Q: The target is a bacterial DNA alkylation repair protein, and the binder is a nanobody.

Target sequence: MARHPQPRRARASVVPFVYLLPDHINPAAIEASCLALIRRPERFAKTAVGWILREMSRHNELLVKQFLDRNIQYFSAESLNNAAKYFDKDTRSHYRALRRS

Starting nanobody: QVQLVETGGGLVQPGGSLKLSCAASGSTSSLFFMGWYRQAPGKQRELVATMDIYGFYISEDSVKGRFTISRDNAKNTVYLQMNSLKPEDTAVYYCNADSRYDPGLQYWGQGTQVTVSS

Predicted structure:
């Protein structure tokens, strides 16, 4: 049977953060924390941002789109692909193009 | 200026537990991340875990499930609960704090020795 959803074995770089559930965090905290993390040098800090936003998009897609609109310049291609995984094809294409511009 | 003081190190047998504490004092209002690095003899200092003021954290995969970072913002204190300790965890553990806006503005404690041995 399917087991618990887990971050993609974040055991390589990142431990799952139980406080990512939407009922426990506000948009300002997500923006501040994700912005600080994506500027760190560690690849696993950037993948943590991707994972955080992906999980958040399951419950609040608008919040994630707003974060991407404001901060696209800080994303790697990898972190963006993770964050946008559950967006529709047109939305994913939009952000990939925005990141390149 | 910020000063960081670690406590809680020591000698413990494999499978044992220790809890490290690090209290920050001074001009602490700009601190965003507080966390722990470790350095074993002959190795480079490595990040163990770090937590921001909102409770978001990251940690090194090798300690996942065994170490838990926590933070009391009112006390400017970060903790590291270390369970299921292994000889490979033997190192000097350093508290680290930094600003979200200036990566060159970091503070380090003096370090506390953790030794895991029979």
């Amino acid at each position: 049977m399917a087991r618990h959803p887990q971050p993609r074995r974040a055991r390589a770089s990142v431990v799952p953060f139980v406080y990512l559930l939407p009922d426990h965090i506000n948009p300002a905290a997500i923006e501040a924390s994700c912005l600080a993390l994506i500027r760190r040098p560690e690849r696993f800090a950037k993948t943590a941002v991707g994972w955080i936003l992906r999980e958040m998009s399951r419950h609040n897609e608008l919040l994630v789109k707003q974060f991407l609109d404001r901060n696209i310049q800080y994303f790697s291609a990898e972190s963006l692909n993770n964050a946008a995984k559950y967006f529709d094809k047109d939305t994913r294409s939009h952000y990939r193009a925005l990141r390149r511009s | 200026q910020v000063q960081l003081v670690e406590t809680g190190g020591g000698l413990v047998q494999p499978g044992g537990s220790l809890k490290l504490s690090c209290a920050a004092s001074g001009s602490t209002s700009s601190l965003f991340f507080m966390g722990w690095y470790r350095q074993a003899p002959g190795k480079q200092r490595e990040l163990v875990a770090t937590m921001d003021i909102y409770g978001f954290y990251i940690s090194e995969d090798s300690v996942k499930g065994r170490f838990t970072i926590s933070r009391d913002n009112a006390k400017n204190t970060v903790y590291l609960q270390m369970n299921s300790l292994k000889p490979e965890d033997t190192a000097v553990y350093y508290c680290n704090a930094d600003s979200r806006y200036d990566p060159g503005l970091q503070y380090w404690g003096q370090g506390t020795q953790v030794t895991v041995s029979s």

How does this design sit on the target?

A: Every structure and binding change here is a computational prediction, not an observation. Numbering runs sequentially along each chain, with no antibody scheme.

In CDR1, F32 and F33 rest on target A36, with F33 also reaching target L37 and R40. In CDR2, D52 hydrogen-bonds to target S33, while Y54, F56, Y57 and I58 cover a largely hydrophobic surface. Framework L47 meets target E42 and F44, and D98 in CDR3 forms a salt bridge with target R40. This is the first baseline, the best design so far, on which each round builds.

Q: Do D to N at position 52 and Y to F at position 54 reduce binding?

A: Yes, they reduce predicted binding. D52 bonds to target S33 and Y54 lies against target A29 and A32, but the variant has no reliable pose. The loss could come from removing the charge, the hydroxyl or both.

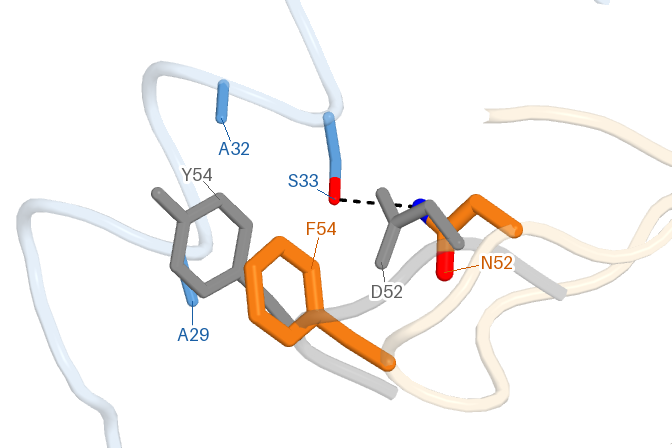
D to N at position 52 and Y to F at position 54 near target A29, A32 and S33, with old side chains gray, new ones orange and target residues blue. Each close-up shows one of several predicted models, with close polar atoms joined by dashes; the text counts only contacts that most of the models share.

Q: Does binding get worse or better with Y to I at position 57?

A: Worse, the prediction says. Y57 leans on target V15. With the smaller, branched isoleucine, the binder cannot be placed confidently, so the cause is unclear.

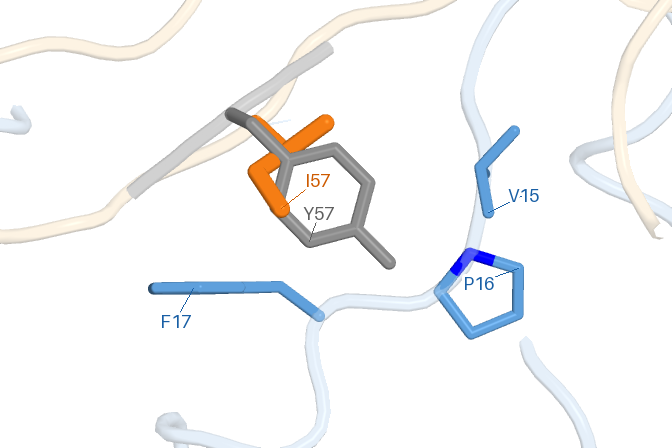
Y to I at position 57, overlaid on the earlier pose, near target V15, P16 and F17.

Q: Is G to T at position 55 with F to G at position 56 a downgrade?

A: Yes, a large predicted downgrade. G55 grazes target F17, while F56 nestles among target F17, I25, I30, S33 and I52. No dependable pose emerges. Deleting the ring plausibly uncovers that hydrophobic patch, though threonine may also strain the loop.

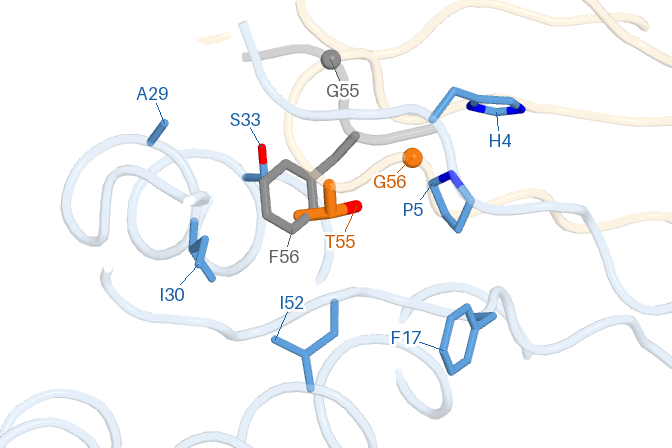
G to T at position 55 and F to G at position 56, near target F17, I30, S33 and I52.

Q: Does T to I at position 50 reduce binding?

A: No, it greatly increases predicted binding, and becomes the baseline. T50 only brushes target R40, whereas I50 packs against it, perhaps because a larger nonpolar side chain fills the space better. The pose also shifts: F32 gains target A32 and S33, F33 trades target R40 for S33, Y54 leaves target A32, and F56 leaves target F17.

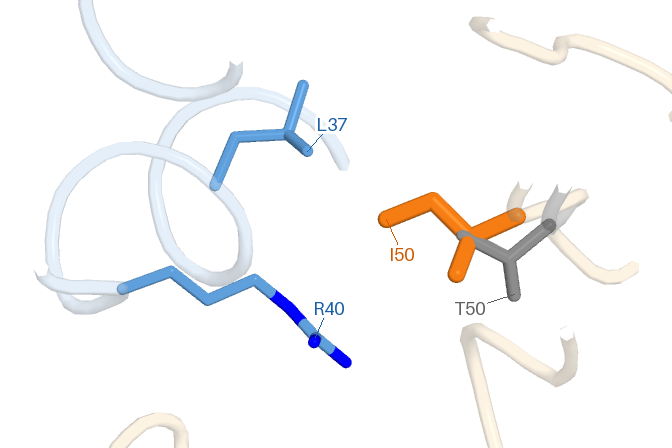
T to I at position 50, near target L37 and R40.

Q: Is binding worse or better with I to L at position 58 and S to Y at position 59?

A: Worse, as modelled. I58 contacts target F44 and A48, but L58 keeps only the alanine. Y59, despite its bulk, merely skims target S13, as serine does. Lost packing on target F44 may be the cost, though neither mutation is isolated.

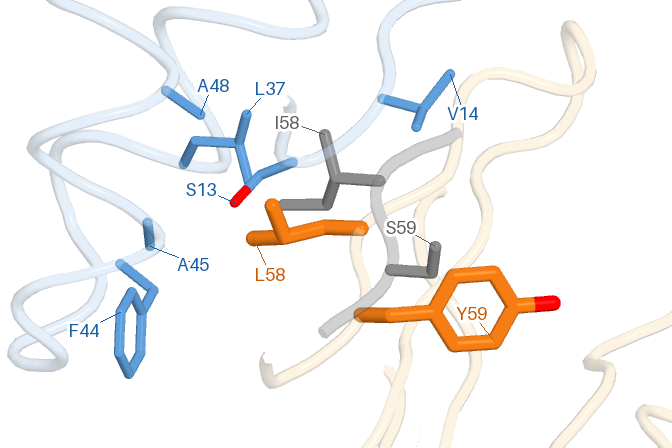
I to L at position 58 and S to Y at position 59, near target S13, F44 and A48.

Q: Should P to F at position 103 count as a downgrade?

A: Yes, a predicted downgrade. P103 sits on target L35 and R39. F103 keeps both and adds target A36, while F56 regains target F17, so the contacts do not explain the loss.

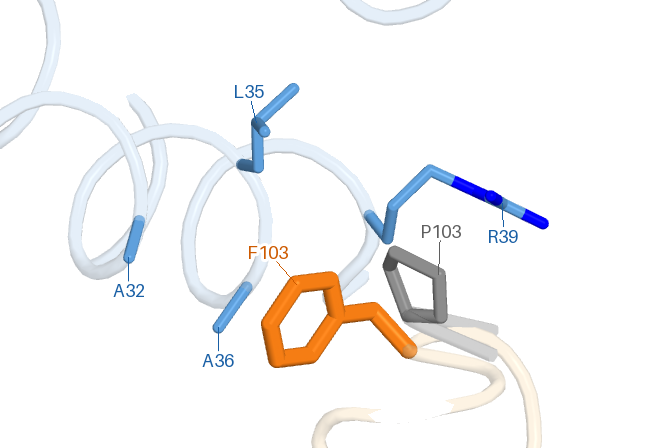
P to F at position 103, near target L35, A36 and R39.

Q: Do Y to P at position 54 and Y to H at position 57 reduce binding?

A: Yes, computed binding falls. P54 gives up the tyrosine's contact with target A29, and H57 exchanges packing on target V14 for a faint touch on V15. Binder Y37 and F56 also lose target E42 and V15, respectively. Together, the smaller residues seem to loosen CDR2's fit.

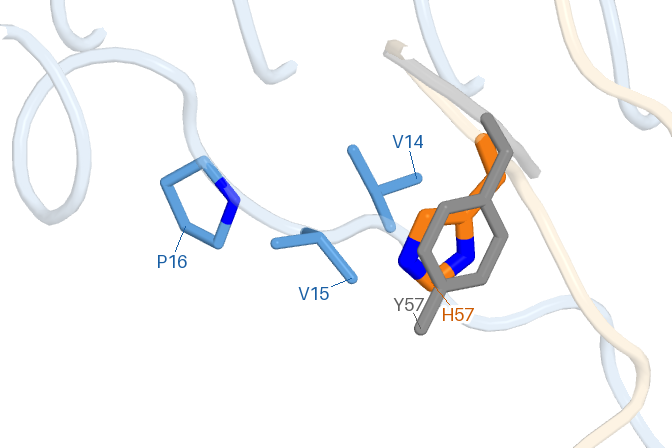
Y to H at position 57, near target V14, V15 and P16.

Q: Does binding get worse or better with G to M at position 104?

A: Much worse, by prediction. G104 lies just within reach of target R39, and the methionine variant has no trustworthy pose. The loop may need glycine's small size or backbone freedom.

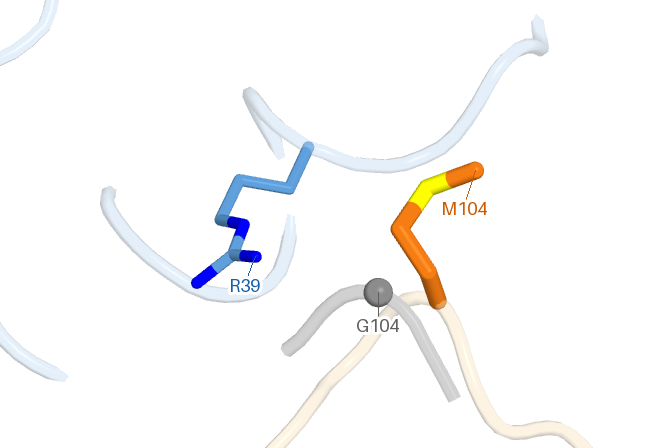
G to M at position 104, near target R39.

Q: Is Y to I at position 57 with P to L at position 103 a downgrade?

A: No, a predicted upgrade, and both mutations enter the baseline. L103 retains target L35 and R39 and adds a backbone hydrogen bond to that arginine, while binder Q106 gains target R40. I57 only grazes target S13, V14 and V15, where tyrosine packs against V14. Since I57 alone fares worse on an earlier baseline, leucine is the likelier contributor, though this round cannot separate them.

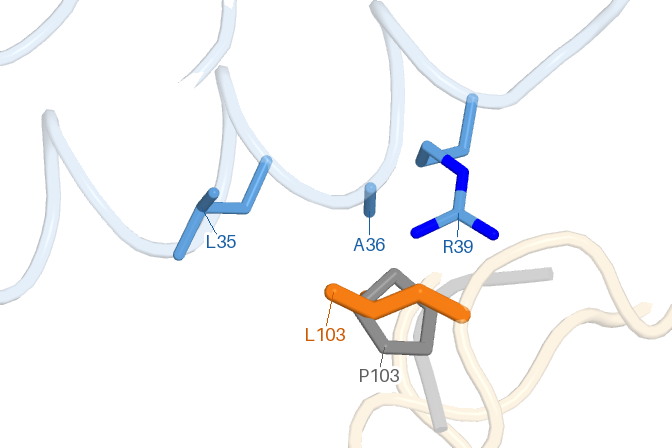
P to L at position 103, near target L35, A36 and R39.

Q: Does D to S at position 52 reduce binding?

A: Yes, it reduces modelled binding. The hydrogen bond to target S33 fades to a marginal contact, and F56 loses target V15. Serine is probably too short to replace aspartate here.

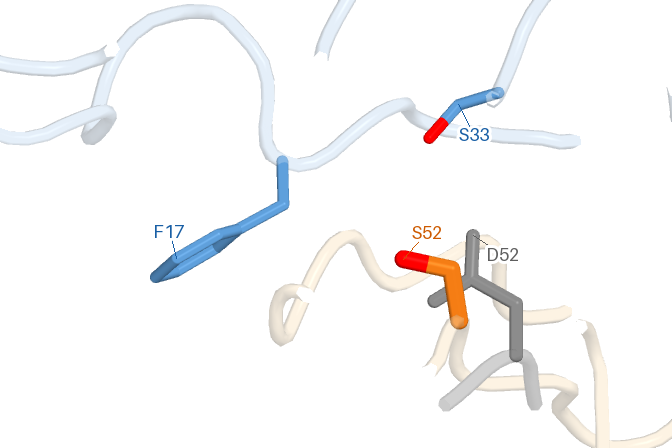
D to S at position 52, near target F17 and S33.

Q: Is binding worse or better with F to M at position 32 and L to I at position 103?

A: It is predicted to be worse. M32 preserves the contacts with target A32, S33 and A36. I103 stays on target R39 and reaches target Y74, but loses target L35 and the backbone bond, while F56 leaves target V15. Isoleucine's branching near the backbone may fit poorly, although methionine could share the blame.

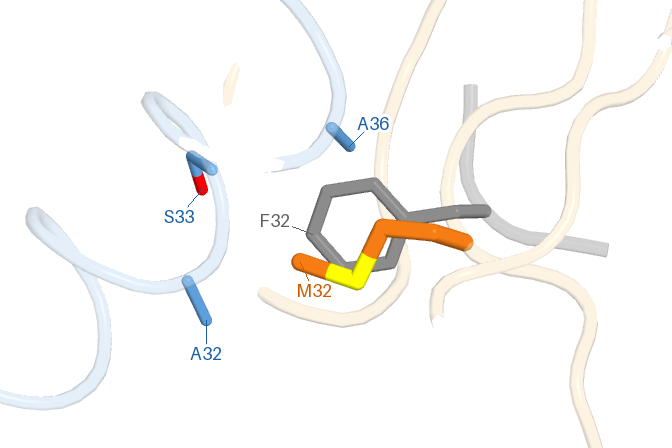
F to M at position 32, near target A32, S33 and A36.

Q: Is I to M at position 58 with L to F at position 103 a downgrade?

A: Yes, a computed downgrade. M58 keeps target L37 and F44 and swaps A12 for A48. F103 keeps leucine's contacts and adds target A36. However, F56 loses target V15 and I52, suggesting that the pair disturbs packing elsewhere.

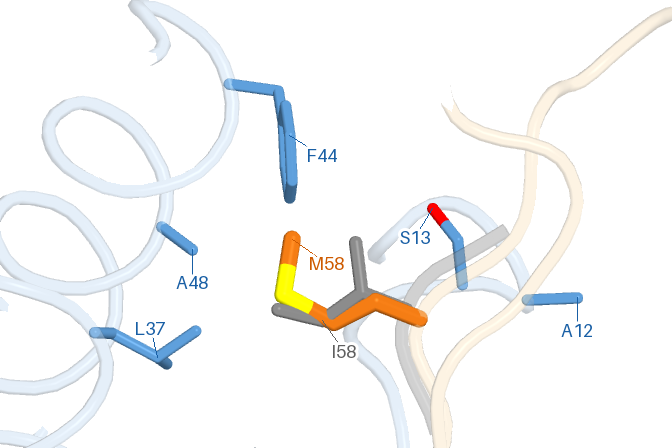
I to M at position 58, near target A12, L37, F44 and A48.

Q: Does Q to R at position 106 reduce binding?

A: Yes, predicted binding drops sharply. Q106 lies against target R40 and hydrogen-bonds to it. The variant's placement is uncertain, but repulsion between the arginines is a reasonable inference.

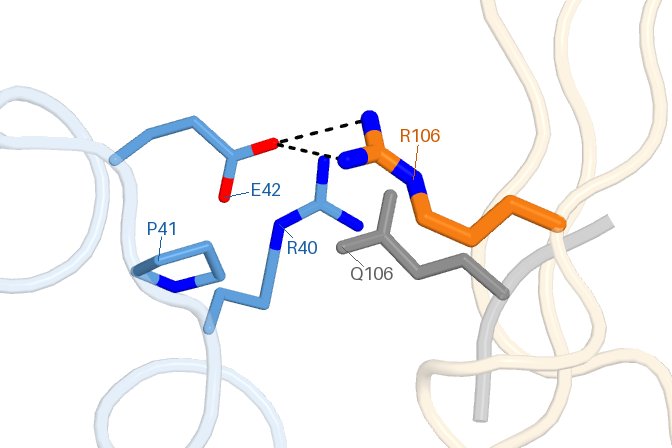
Q to R at position 106, near target R40, P41 and E42.

Q: Does binding get worse or better with F to L at position 56?

A: Neither, according to the prediction, so the baseline stays. The ring's packing on target V15 and I52 gives way to light contacts across that area, and F33 loses target S33. In possible compensation, Y54 gains target Y19 and I57 forms a backbone-to-backbone hydrogen bond with target V15.

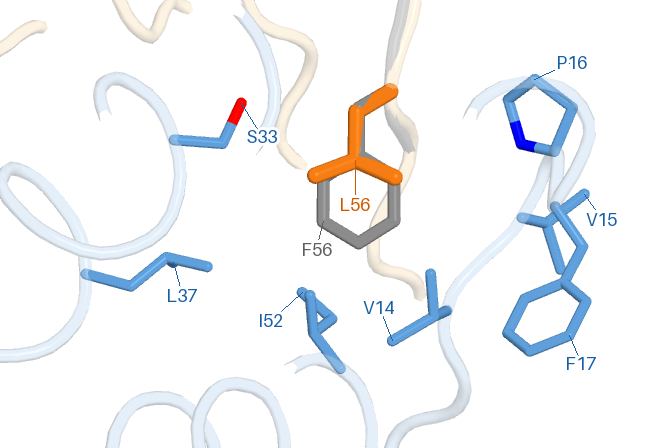
F to L at position 56, near target V15, F17 and I52.

Q: Should I to F at position 57 count as a downgrade?

A: Yes, a large one in the prediction. I57 lightly touches target S13, V14 and V15, while F57 skims only V14. Such faint contacts hardly account for so big a loss.

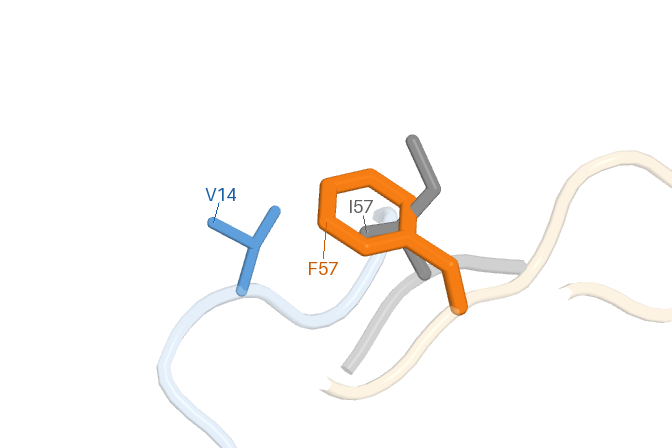
I to F at position 57, near target V14.

Q: Do I to L at position 50 and D to S at position 52 reduce binding?

A: Yes, modelled binding falls steeply. L50 contacts target R40, whereas I50 in this baseline rests on target F44. S52 loses the bond to target S33, and F56 moves from target V15 to S33. Serine alone costs less, so leucine apparently adds to the damage, perhaps through its different branching.

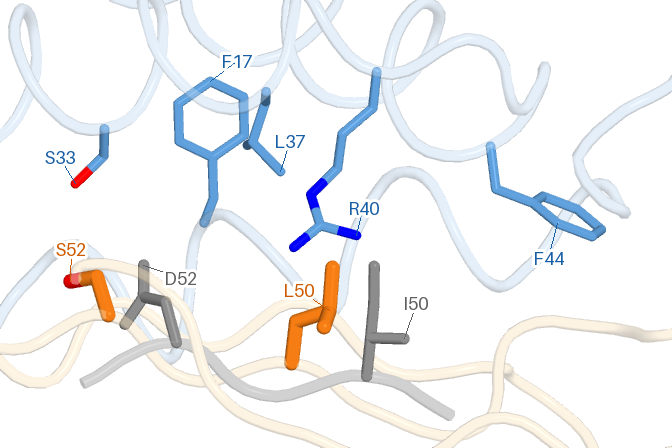
I to L at position 50 and D to S at position 52, near target S33, R40 and F44.

Q: Is binding worse or better with F to L at position 56 and R to Y at position 100?

A: Better, as computed, and both mutations join the baseline. R100 has no consistent target contact, but Y100 settles against target A32. L56 keeps target I52 and exchanges target V15 for F17. Binder Y54 gains target F17 and Y19, and I57 forms its backbone bond with target V15, although F33 leaves target S33 and L103 loses its backbone bond to target R39. Leucine alone makes little difference on the same baseline, so the gain probably comes from tyrosine covering a small nonpolar surface, by itself or in concert with leucine.

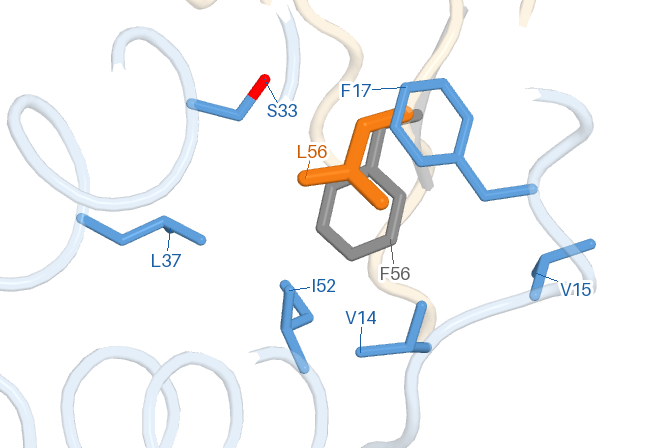
F to L at position 56, near target V15, F17 and I52.

Q: Is N to Y at position 96 with Q to E at position 106 a downgrade?

A: Yes, a severe predicted downgrade. N96 hydrogen-bonds to target R40, and Q106 to target R40 and E42. The variant cannot be positioned reliably. Tyrosine may crowd this polar network, and glutamate may repel target E42, but their effects cannot be separated.

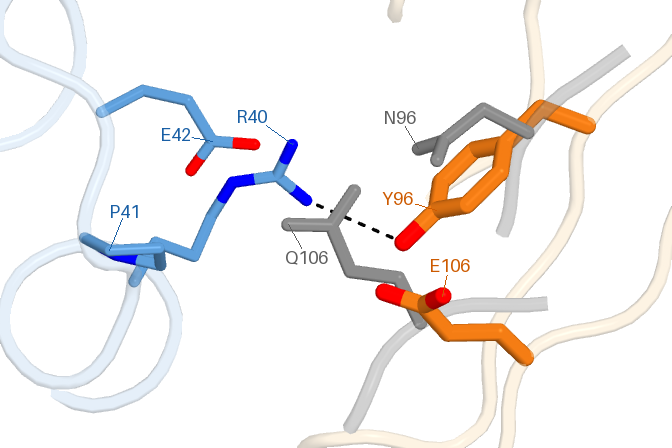
N to Y at position 96 and Q to E at position 106, near target R40, P41 and E42.

Q: Does L to P at position 103 reduce binding?

A: Yes, it greatly reduces predicted binding. L103 spans target L35, A36 and R39, while proline keeps only the arginine. Elsewhere, Y54 loses target F17 and Y19 and L56 loses target I52, though I58 gains target V14. This reversal isolates leucine's value, and suggests that its reach along the target helix helps seat the whole binder.

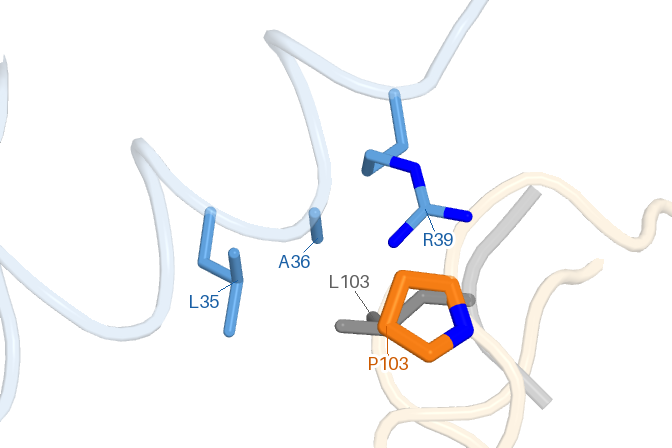
L to P at position 103, near target L35, A36 and R39.

Q: Which design comes out best overall?

A: The one carrying T to I at position 50, F to L at position 56, Y to I at position 57, R to Y at position 100 and P to L at position 103. It is predicted to bind far better than the start, with a confidently modelled interface.

Final nanobody: QVQLVETGGGLVQPGGSLKLSCAASGSTSSLFFMGWYRQAPGKQRELVAIMDIYGLIISEDSVKGRFTISRDNAKNTVYLQMNSLKPEDTAVYYCNADSYYDLGLQYWGQGTQVTVSS

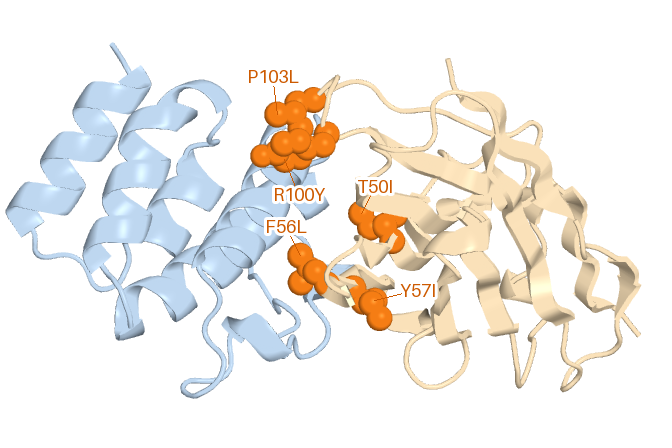
The final complex, with the target pale blue, the binder pale orange and side chains that differ from the start as orange spheres.

Q: What does this target want from a binder?

A: The predictions favor nonpolar side chains of particular shapes. In CDR2, I50 and I58 meet target F44, Y54 covers target F17, Y19 and A29, and either leucine or phenylalanine at position 56 reaches target I52. Along the target helix, binder F32 and F33 rest on A36, Y100 on A32, and L103 on L35, A36 and R39.

They also favor keeping the polar contacts. Binder D52 bonds to target S33, while binder Y37, N96, D98 and Q106 surround target R40, with Y37 and Q106 also bonding to target E42. The backbones of binder I57, S59 and D61 pair with target V15, S13 and R11, respectively.

The predictions argue against a charged residue at position 106, serine at 52, bulk at 104, phenylalanine at 57 or 103, and a return to proline at 103. Even conservative swaps of the isoleucines at 50 and 58 look risky, though those appear only alongside other mutations. Fit seems to matter more here than added hydrophobic bulk.